# A minibinder at the strand edge of a flavodoxin-like protein

A phenylalanine projecting from a target helix marked the site, touching both the helix and the last strand of a 63-residue minibinder. The target was a flavodoxin-like fold domain-containing protein from Bacillales. All structures and binding effects were computed, not measured.

Target sequence: MNMAKVLYITAHPHDETVSYSMATAKAFIESYKEANPSDEVVHIDLYKENIPHIDADVFAGWGKLQSGAGFDTLSAEEQAKVARLNELSDQFVSADKYVFVSPLWNFSFPPVLKAYIDSVAVAGKTFKYTEQGPVGLLTDKKKLSHPSTWRILL

Starting binder: MDDIKKSLKKALEALSEITGDDPEIDEKETPRSYKARNKKLGLSIKADYDEDEEIVFIFIFEQ

Modelled complex:
Amino acid sequence: MNMAKVLYITAHPHDETVSYSMATAKAFIESYKEANPSDEVVHIDLYKENIPHIDADVFAGWGKLQSGAGFDTLSAEEQAKVARLNELSDQFVSADKYVFVSPLWNFSFPPVLKAYIDSVAVAGKTFKYTEQGPVGLLTDKKKLSHPSTWRILL
Amino acid sequence: MDDIKKSLKKALEALSEITGDDPEIDEKETPRSYKARNKKLGLSIKADYDEDEEIVFIFIFEQ
Repeated sequence: MNMAKVLYITAHPHDETVSYSMATAKAFIESYKEANPSDEVVHIDLYKENIPHIDADVFAGWGKLQSGAGFDTLSAEEQAKVARLNELSDQFVSADKYVFVSPLWNFSFPPVLKAYIDSVAVAGKTFKYTEQGPVGLLTDKKKLSHPSTWRILL
Repeated sequence: MDDIKKSLKKALEALSEITGDDPEIDEKETPRSYKARNKKLGLSIKADYDEDEEIVFIFIFEQ
């Protein structure tokens, strides 16, 4: 029986032999697996994954679906991008814990991490806006909904 | 669980052994989070707790 599912999300072009954050993360993940042998750890290497940008194809596909069109009426490119974005957000929703590993470039994180966050930060699915800022919606699995967490992601 | 915090501390200790010097690790814990920072390496860790004091989000950043 799976106890927890952990997404180990890395946004670093280098590995642990070069990067201190990647080395720290590797040591953490190894220690975590030793302490939690029944847990599933899924590594999402954002420099190896297909992470669609939210672009004109995505907007067009979403617009058609919102108008009541069937998925099969989308263009091939729209279908591919929309399906991949849904896969990423579904994967995010299915997990219990999240480990983000990233360099900070110019006081921000790499563009690929922003693209991933855009794919999983879905209004009405994973978060919502409030008068106090964004809050998470994944509270049924005791996931954090606190604004400070979501301010990092958004 | 404390297991995540213990694993994070082990990871920080492993890095301190690589540098071979006194680590300048600043730690701070609040009801909502655990934070640790190594200024020499530009490394920071933030772990966010849920309502049951279980860590759900972990951020490992390097500047």

Binder residues 56 to 62 paired, backbone to backbone, with target residues Tyr98 to Leu104, while the binder's first helix lay along the target helix bearing Phe28. Each mutant was made from the best design so far, called the reference.

## Arg32Tyr and Leu41Pro

Arg32Tyr with Leu41Pro was a predicted loss for binding. These loop positions still touched target His146 and Tyr20, respectively, so the contacts did not explain the result.

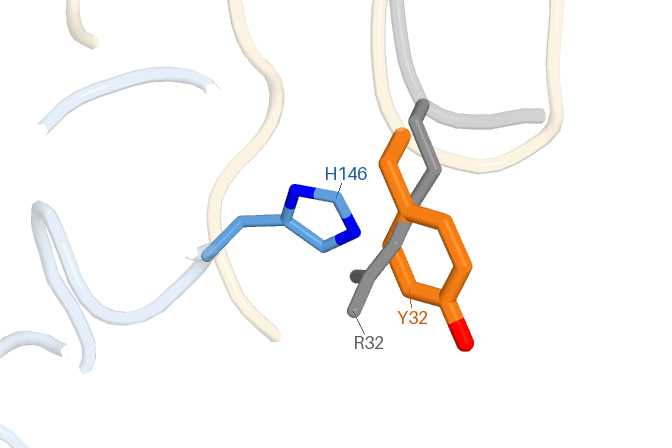
Arg32Tyr beside target His146, with the old side chain gray, the new one orange and the target's residues blue. These views use one predicted model apiece and draw its polar contacts as dashes; only those that persist from model to model count as bonds in the text.

## Ala11Phe and Glu62Ser

The Ala11Phe, Glu62Ser mutant was predicted to bind far more weakly than the reference. Glutamate had hydrogen-bonded to target Ser19 and to both the side chain and backbone of Ser21; the shorter serine reached only the Ser21 side chain. The bulky binder Phe11 traded target Thr24 for Ser31. Either change could have been costly.

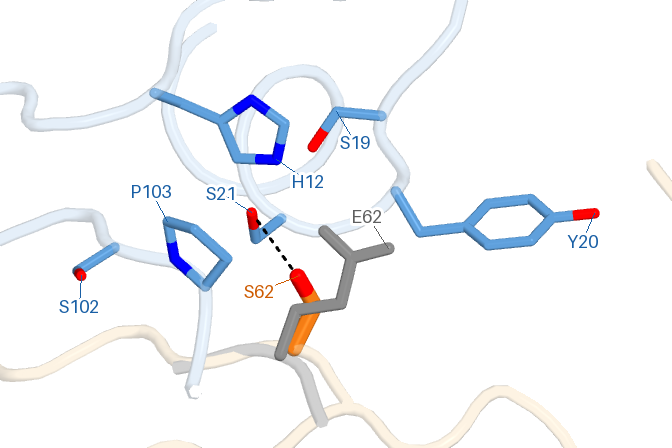
Glu62Ser beside target Ser19 and Ser21.

## Lys46Arg, Ile60Phe, Phe61Leu and Glu62Arg

With Lys46Arg, Ile60Phe, Phe61Leu and Glu62Arg, the computed verdict was severe impairment. The binder strand slipped by two residues, and Phe60 took over the backbone bonds to target Ser102 and Leu104. Binder Arg62 merely grazed target Tyr20, suggesting that a long cation did not suit the serine site. Position 46 also lost target Ile152.

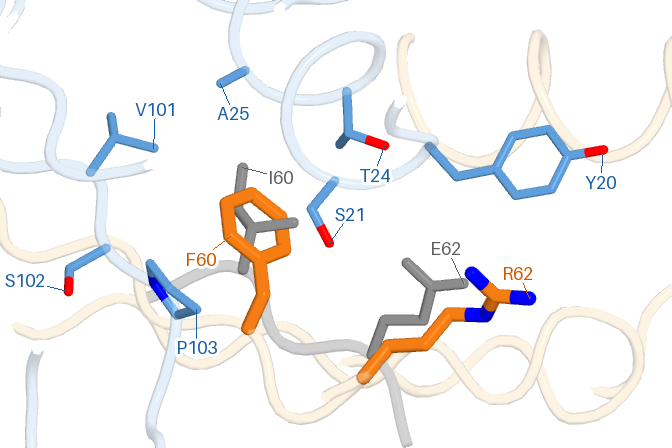
Ile60Phe and Glu62Arg near target Tyr20, Ser21 and Ser102, with the old binder laid onto the new pose.

## Leu43Ile, Tyr49Asn, Ile58Trp and Ile60Met

For Leu43Ile, Tyr49Asn, Ile58Trp and Ile60Met, expected binding was much weaker than the reference's. No reliable bound arrangement emerged. Binder Ile58 had fitted against target Phe28 and Val99, and Ile60 against Ala25 and Val101, so crowding between helix and strand was one possible cause.

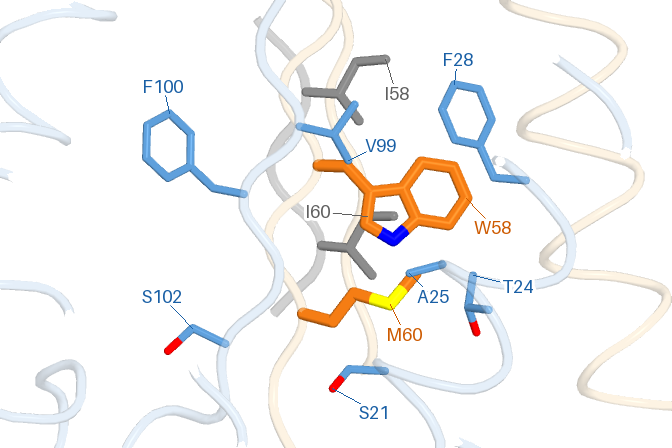
Ile60Met and Ile58Trp laid onto the earlier pose, near target Ala25, Phe28 and Val99.

## Ser7Leu, Tyr34Phe, Asp48Phe and Tyr49Trp

Together, Ser7Leu, Tyr34Phe, Asp48Phe and Tyr49Trp were modelled as binding-neutral. Binder position 7 gave up a hydrogen bond to target Ser31 and reached Tyr32, while position 48 exchanged its bond to target Thr149 for contact with Ile152. New nonpolar packing may have offset the lost bonds. The starting design remained the reference.

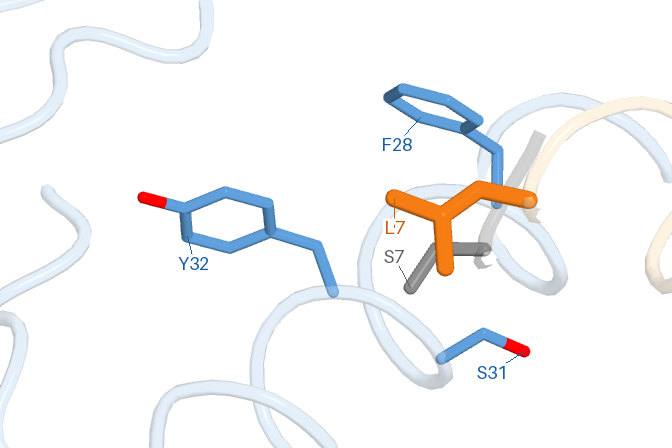
Ser7Leu among target Phe28, Ser31 and Tyr32.

## Leu15Pro, Ile45Thr, Phe57Gly and Ile60Val

The Leu15Pro, Ile45Thr, Phe57Gly, Ile60Val mutant showed far weaker predicted binding. Glycine removed a ring that had rested against target Phe92, Tyr98, Phe100, Leu144 and Thr149, and valine fell short of target Ala25. Proline, lacking a backbone NH, may also have disturbed the binder's helix.

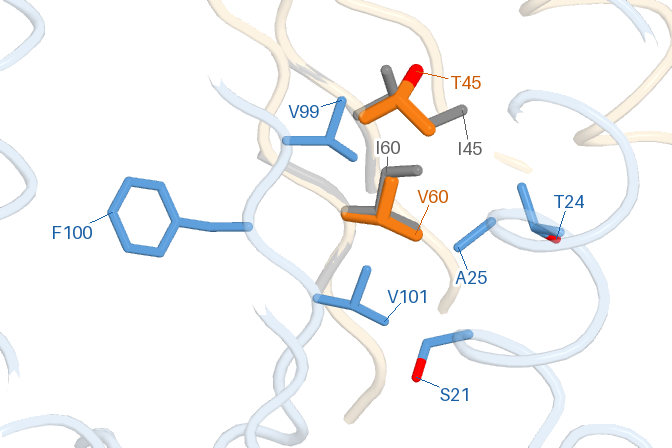
Ile60Val and Ile45Thr near target Thr24, Ala25 and Val101.

## Ile45Val, Asp50His, Glu54Asp and Phe61Leu

Introducing Ile45Val, Asp50His, Glu54Asp and Phe61Leu impaired computed binding. The shorter acid at position 54 lost the salt bridge to target Lys97, and leucine only brushed target Ser102 and Leu104, where phenylalanine had packed. A new hydrogen bond from binder His50 to target Thr149 apparently did not compensate.

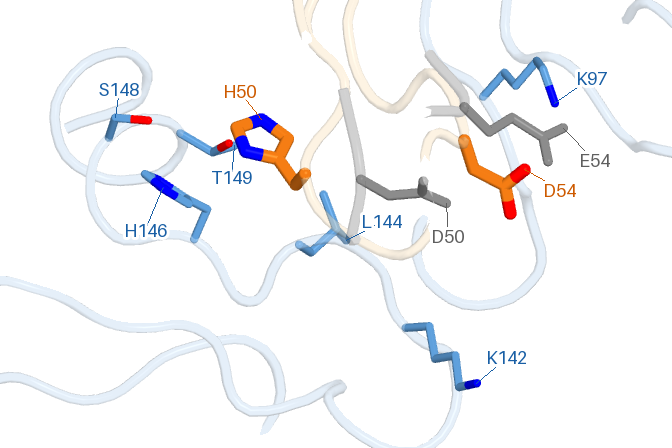
Asp50His and Glu54Asp with target Lys97, Lys142, His146 and Thr149.

## Ser7Ala, Arg32Pro, Leu43Pro and Phe61Thr

For Ser7Ala, Arg32Pro, Leu43Pro and Phe61Thr, binding was expected to fall far below the reference's. Binder position 32 lost target His146, position 43 left target Ser21 and Thr24 for Tyr20, and position 61 made only glancing contacts. Proline at 43 plausibly distorted its strand as well.

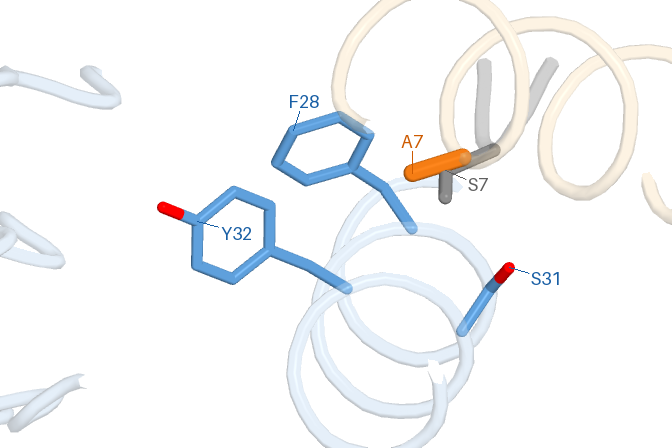
Ser7Ala beside target Phe28, Ser31 and Tyr32.

## Leu8Tyr, Lys10His, Asp48Met and Val56Asp

The combination of Leu8Tyr, Lys10His, Asp48Met and Val56Asp was a predicted loss. Tyrosine scarcely met target Phe28, where leucine had packed, and methionine lost the hydrogen bond to target Thr149. Binder Asp56 gained a bond to the backbone of target Leu144 but stopped packing against Tyr98, perhaps a poor exchange beside an aromatic surface.

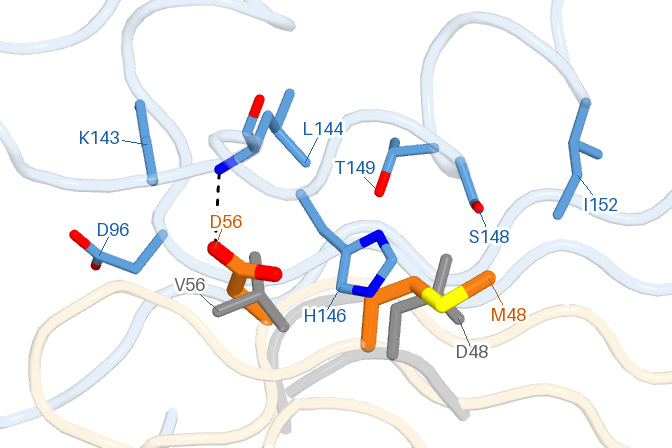
Val56Asp and Asp48Met near target Lys143, Leu144, His146 and Thr149.

## Leu8Val and Glu62Arg

The Leu8Val, Glu62Arg mutant was modelled as binding much more weakly. Valine still touched target Phe28, but arginine lost the bonds to target Ser19, Ser21, Ser102 and Leu104. The binder moved, as in the earlier Arg62 mutant, making arginine the likelier cause.

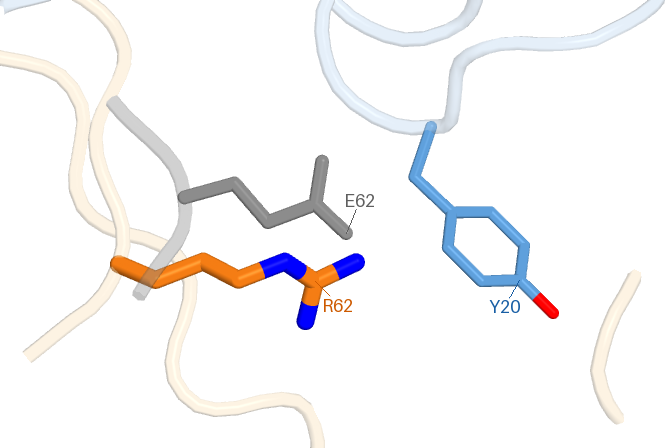
Glu62Arg near target Tyr20, with the old binder laid onto the new pose.

## Asp52Phe and Phe57Leu

With Asp52Phe and Phe57Leu, the predicted verdict was impairment. Position 52 still touched target Lys142 but could no longer form a salt bridge. Leucine retained only target Phe100 from the broad patch that the ring had covered. The two effects could not be separated.

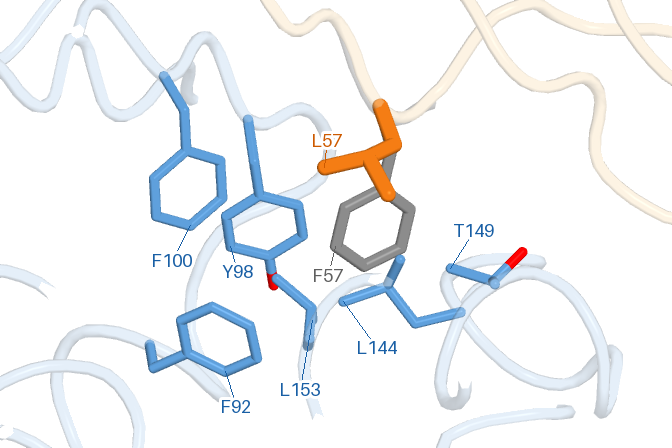
Phe57Leu among target Phe92, Tyr98, Phe100 and Leu144.

## Asp3Gln, Asp48Phe, Phe57Leu and Glu62Asp

For Asp3Gln, Asp48Phe, Phe57Leu and Glu62Asp, expected binding was stronger, and this mutant became the reference. Binder Asp62 kept the serine bonds and added others to target His12 and the Tyr20 backbone, suggesting a good fit for the shorter acid. Binder Gln3 settled against target Ala35, Phe48 against target Ile152, and Leu57 against target Phe100 and Leu144. No single change could be credited, although Phe57Leu, previously part of a loss, was evidently tolerable here.

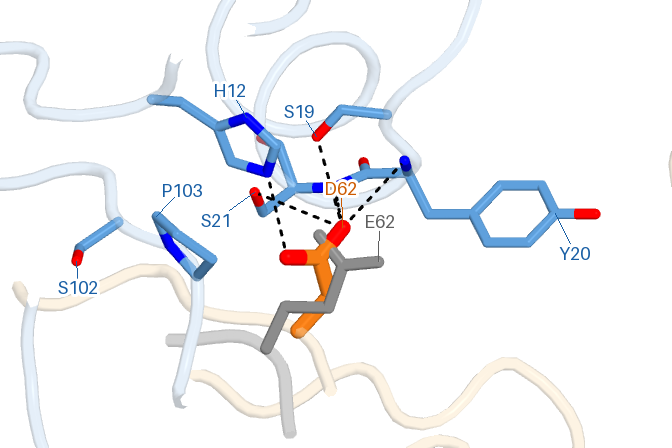
Glu62Asp with target His12, Ser19, Tyr20 and Ser21.

## Leu15Ile and Phe61Tyr

Leu15Ile with Phe61Tyr was a predicted gain, and both changes were carried forward. Isoleucine touched target Tyr20, Ala23 and Thr24, just as leucine had, while tyrosine gave up packing against target Leu104. These contacts offered little explanation. Small adjustments elsewhere may have mattered, including a new hydrogen bond from binder Arg32 to target His146.

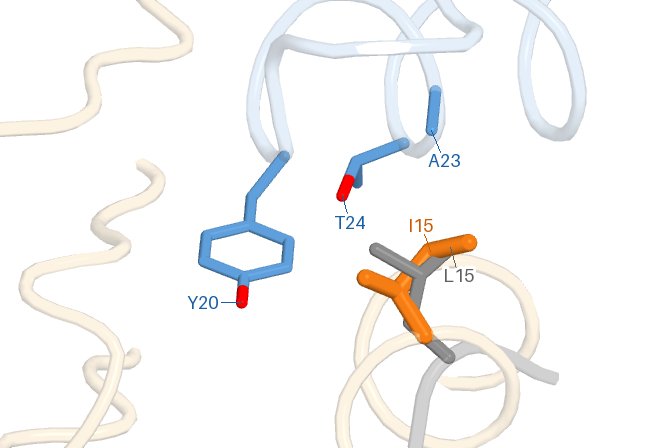
Leu15Ile against target Tyr20, Ala23 and Thr24.

## Ile4Val, Leu41Asn, Glu51Tyr and Ile55Ser

The Ile4Val, Leu41Asn, Glu51Tyr, Ile55Ser mutant showed far weaker computed binding than the new reference. Valine no longer reached target Tyr32, position 51 lost its hydrogen bond to target Ser145, and position 55 lost its backbone bond to target Lys97. Binder Asp62 also parted from target His12, so the cost was possibly cumulative.

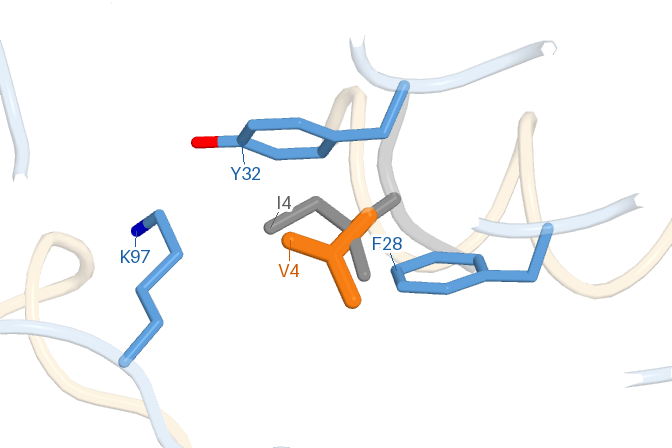
Ile4Val near target Phe28, Tyr32 and Lys97.

## Ile58Trp and Asp62Thr

Introducing Ile58Trp and Asp62Thr greatly impaired modelled binding. Threonine preserved the backbone pairing but none of the carboxylate's bonds to target His12, Ser19, Tyr20 and Ser21. Tryptophan kept target Phe28 and Val99 and added Lys97 and Tyr98. The missing acid, the added bulk or both could have been responsible.

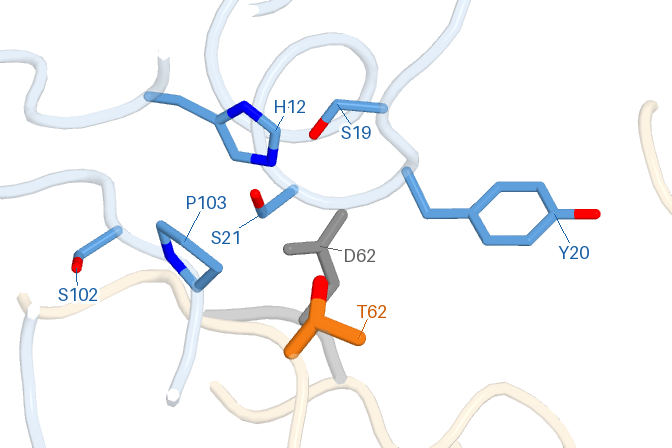
Asp62Thr beside target His12, Ser19, Tyr20 and Ser21.

## Ser7Asp and Asp62Glu

For Ser7Asp with Asp62Glu, expected binding was on par with that of the reference, which was retained. Glutamate lost target His12 but still bonded to Ser19, Ser21 and the Tyr20 backbone, and position 7 lost its hydrogen bond to target Ser31. Either acid therefore seemed serviceable at 62, a caution against crediting the earlier gain to Glu62Asp alone.

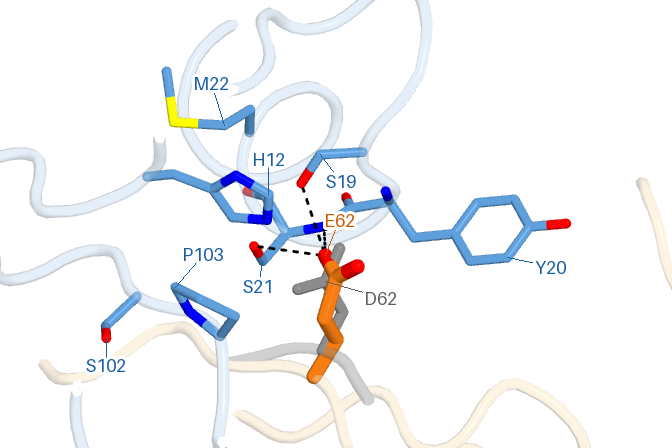
Asp62Glu with target His12, Ser19, Ser21 and Pro103.

## Arg32Leu, Leu41Phe, Ile55Val and Tyr61Pro

Together, Arg32Leu, Leu41Phe, Ile55Val and Tyr61Pro were a large predicted loss. Position 32 lost target His146, and the binder shifted, carrying position 55 from target Lys97 to Phe100, Leu144 and Thr149. Proline within the pairing strand may have prompted the slip.

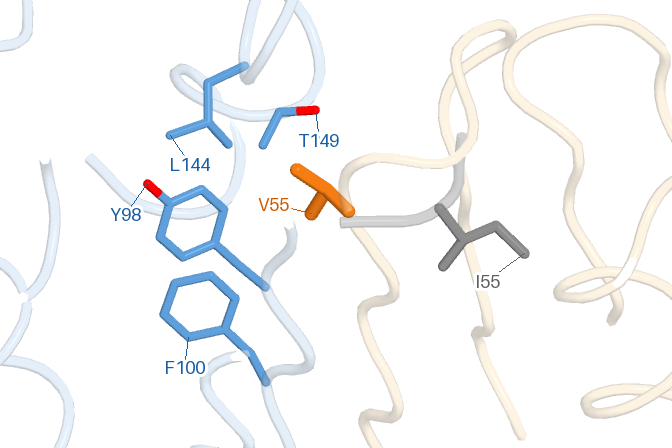
Ile55Val near target Phe100, Leu144 and Thr149, with the old binder laid onto the new pose.

## The resulting design

The best design carried Asp3Gln, Leu15Ile, Asp48Phe, Phe57Leu, Phe61Tyr and Glu62Asp. It was predicted to bind far better than the start, with a confidently modelled interface.

Final binder: MDQIKKSLKKALEAISEITGDDPEIDEKETPRSYKARNKKLGLSIKAFYDEDEEIVLIFIYDQ

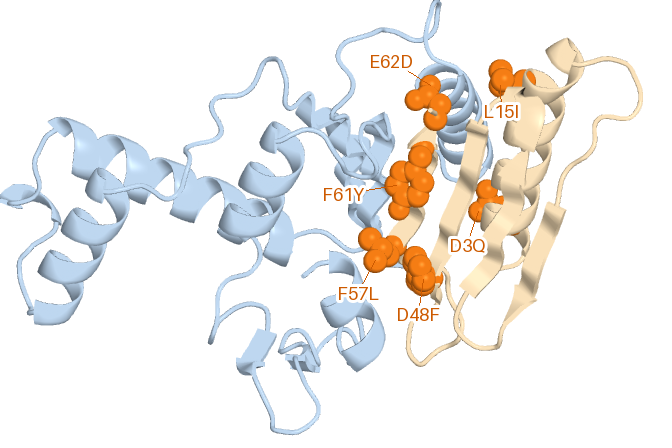
The whole final complex, with the target pale blue, the binder pale orange and side chains that differ from the start as orange spheres.

## What the target wanted

The predictions favored a binder strand paired in register with target Tyr98 to Leu104 through positions 56, 58, 60 and 62. At 62 they favored aspartate or glutamate, accepting hydrogen bonds around target Ser19 and Ser21, where a helix begins. Every mutant with serine, threonine or arginine there fared much worse, although each carried other changes.

The favored packing was largely nonpolar. Binder Ile58 and Ile60 faced the target helix, Leu57 and Phe59 covered target Phe100, and binder Phe48 met target Ile152. From the binder's helix, Ile4, Leu8 and the small Ala11 surrounded target Phe28, with Ile15 beside target Tyr20. At the rim, binder Asp52 and Glu54 formed salt bridges with target Lys142 and Lys97, while binder Arg32 and Glu51 hydrogen-bonded to target His146 and Ser145.

As far as combined changes could show, the predictions argued against proline at the interface, glycine at 57, tryptophan at 58 and removal of the rim's salt bridges.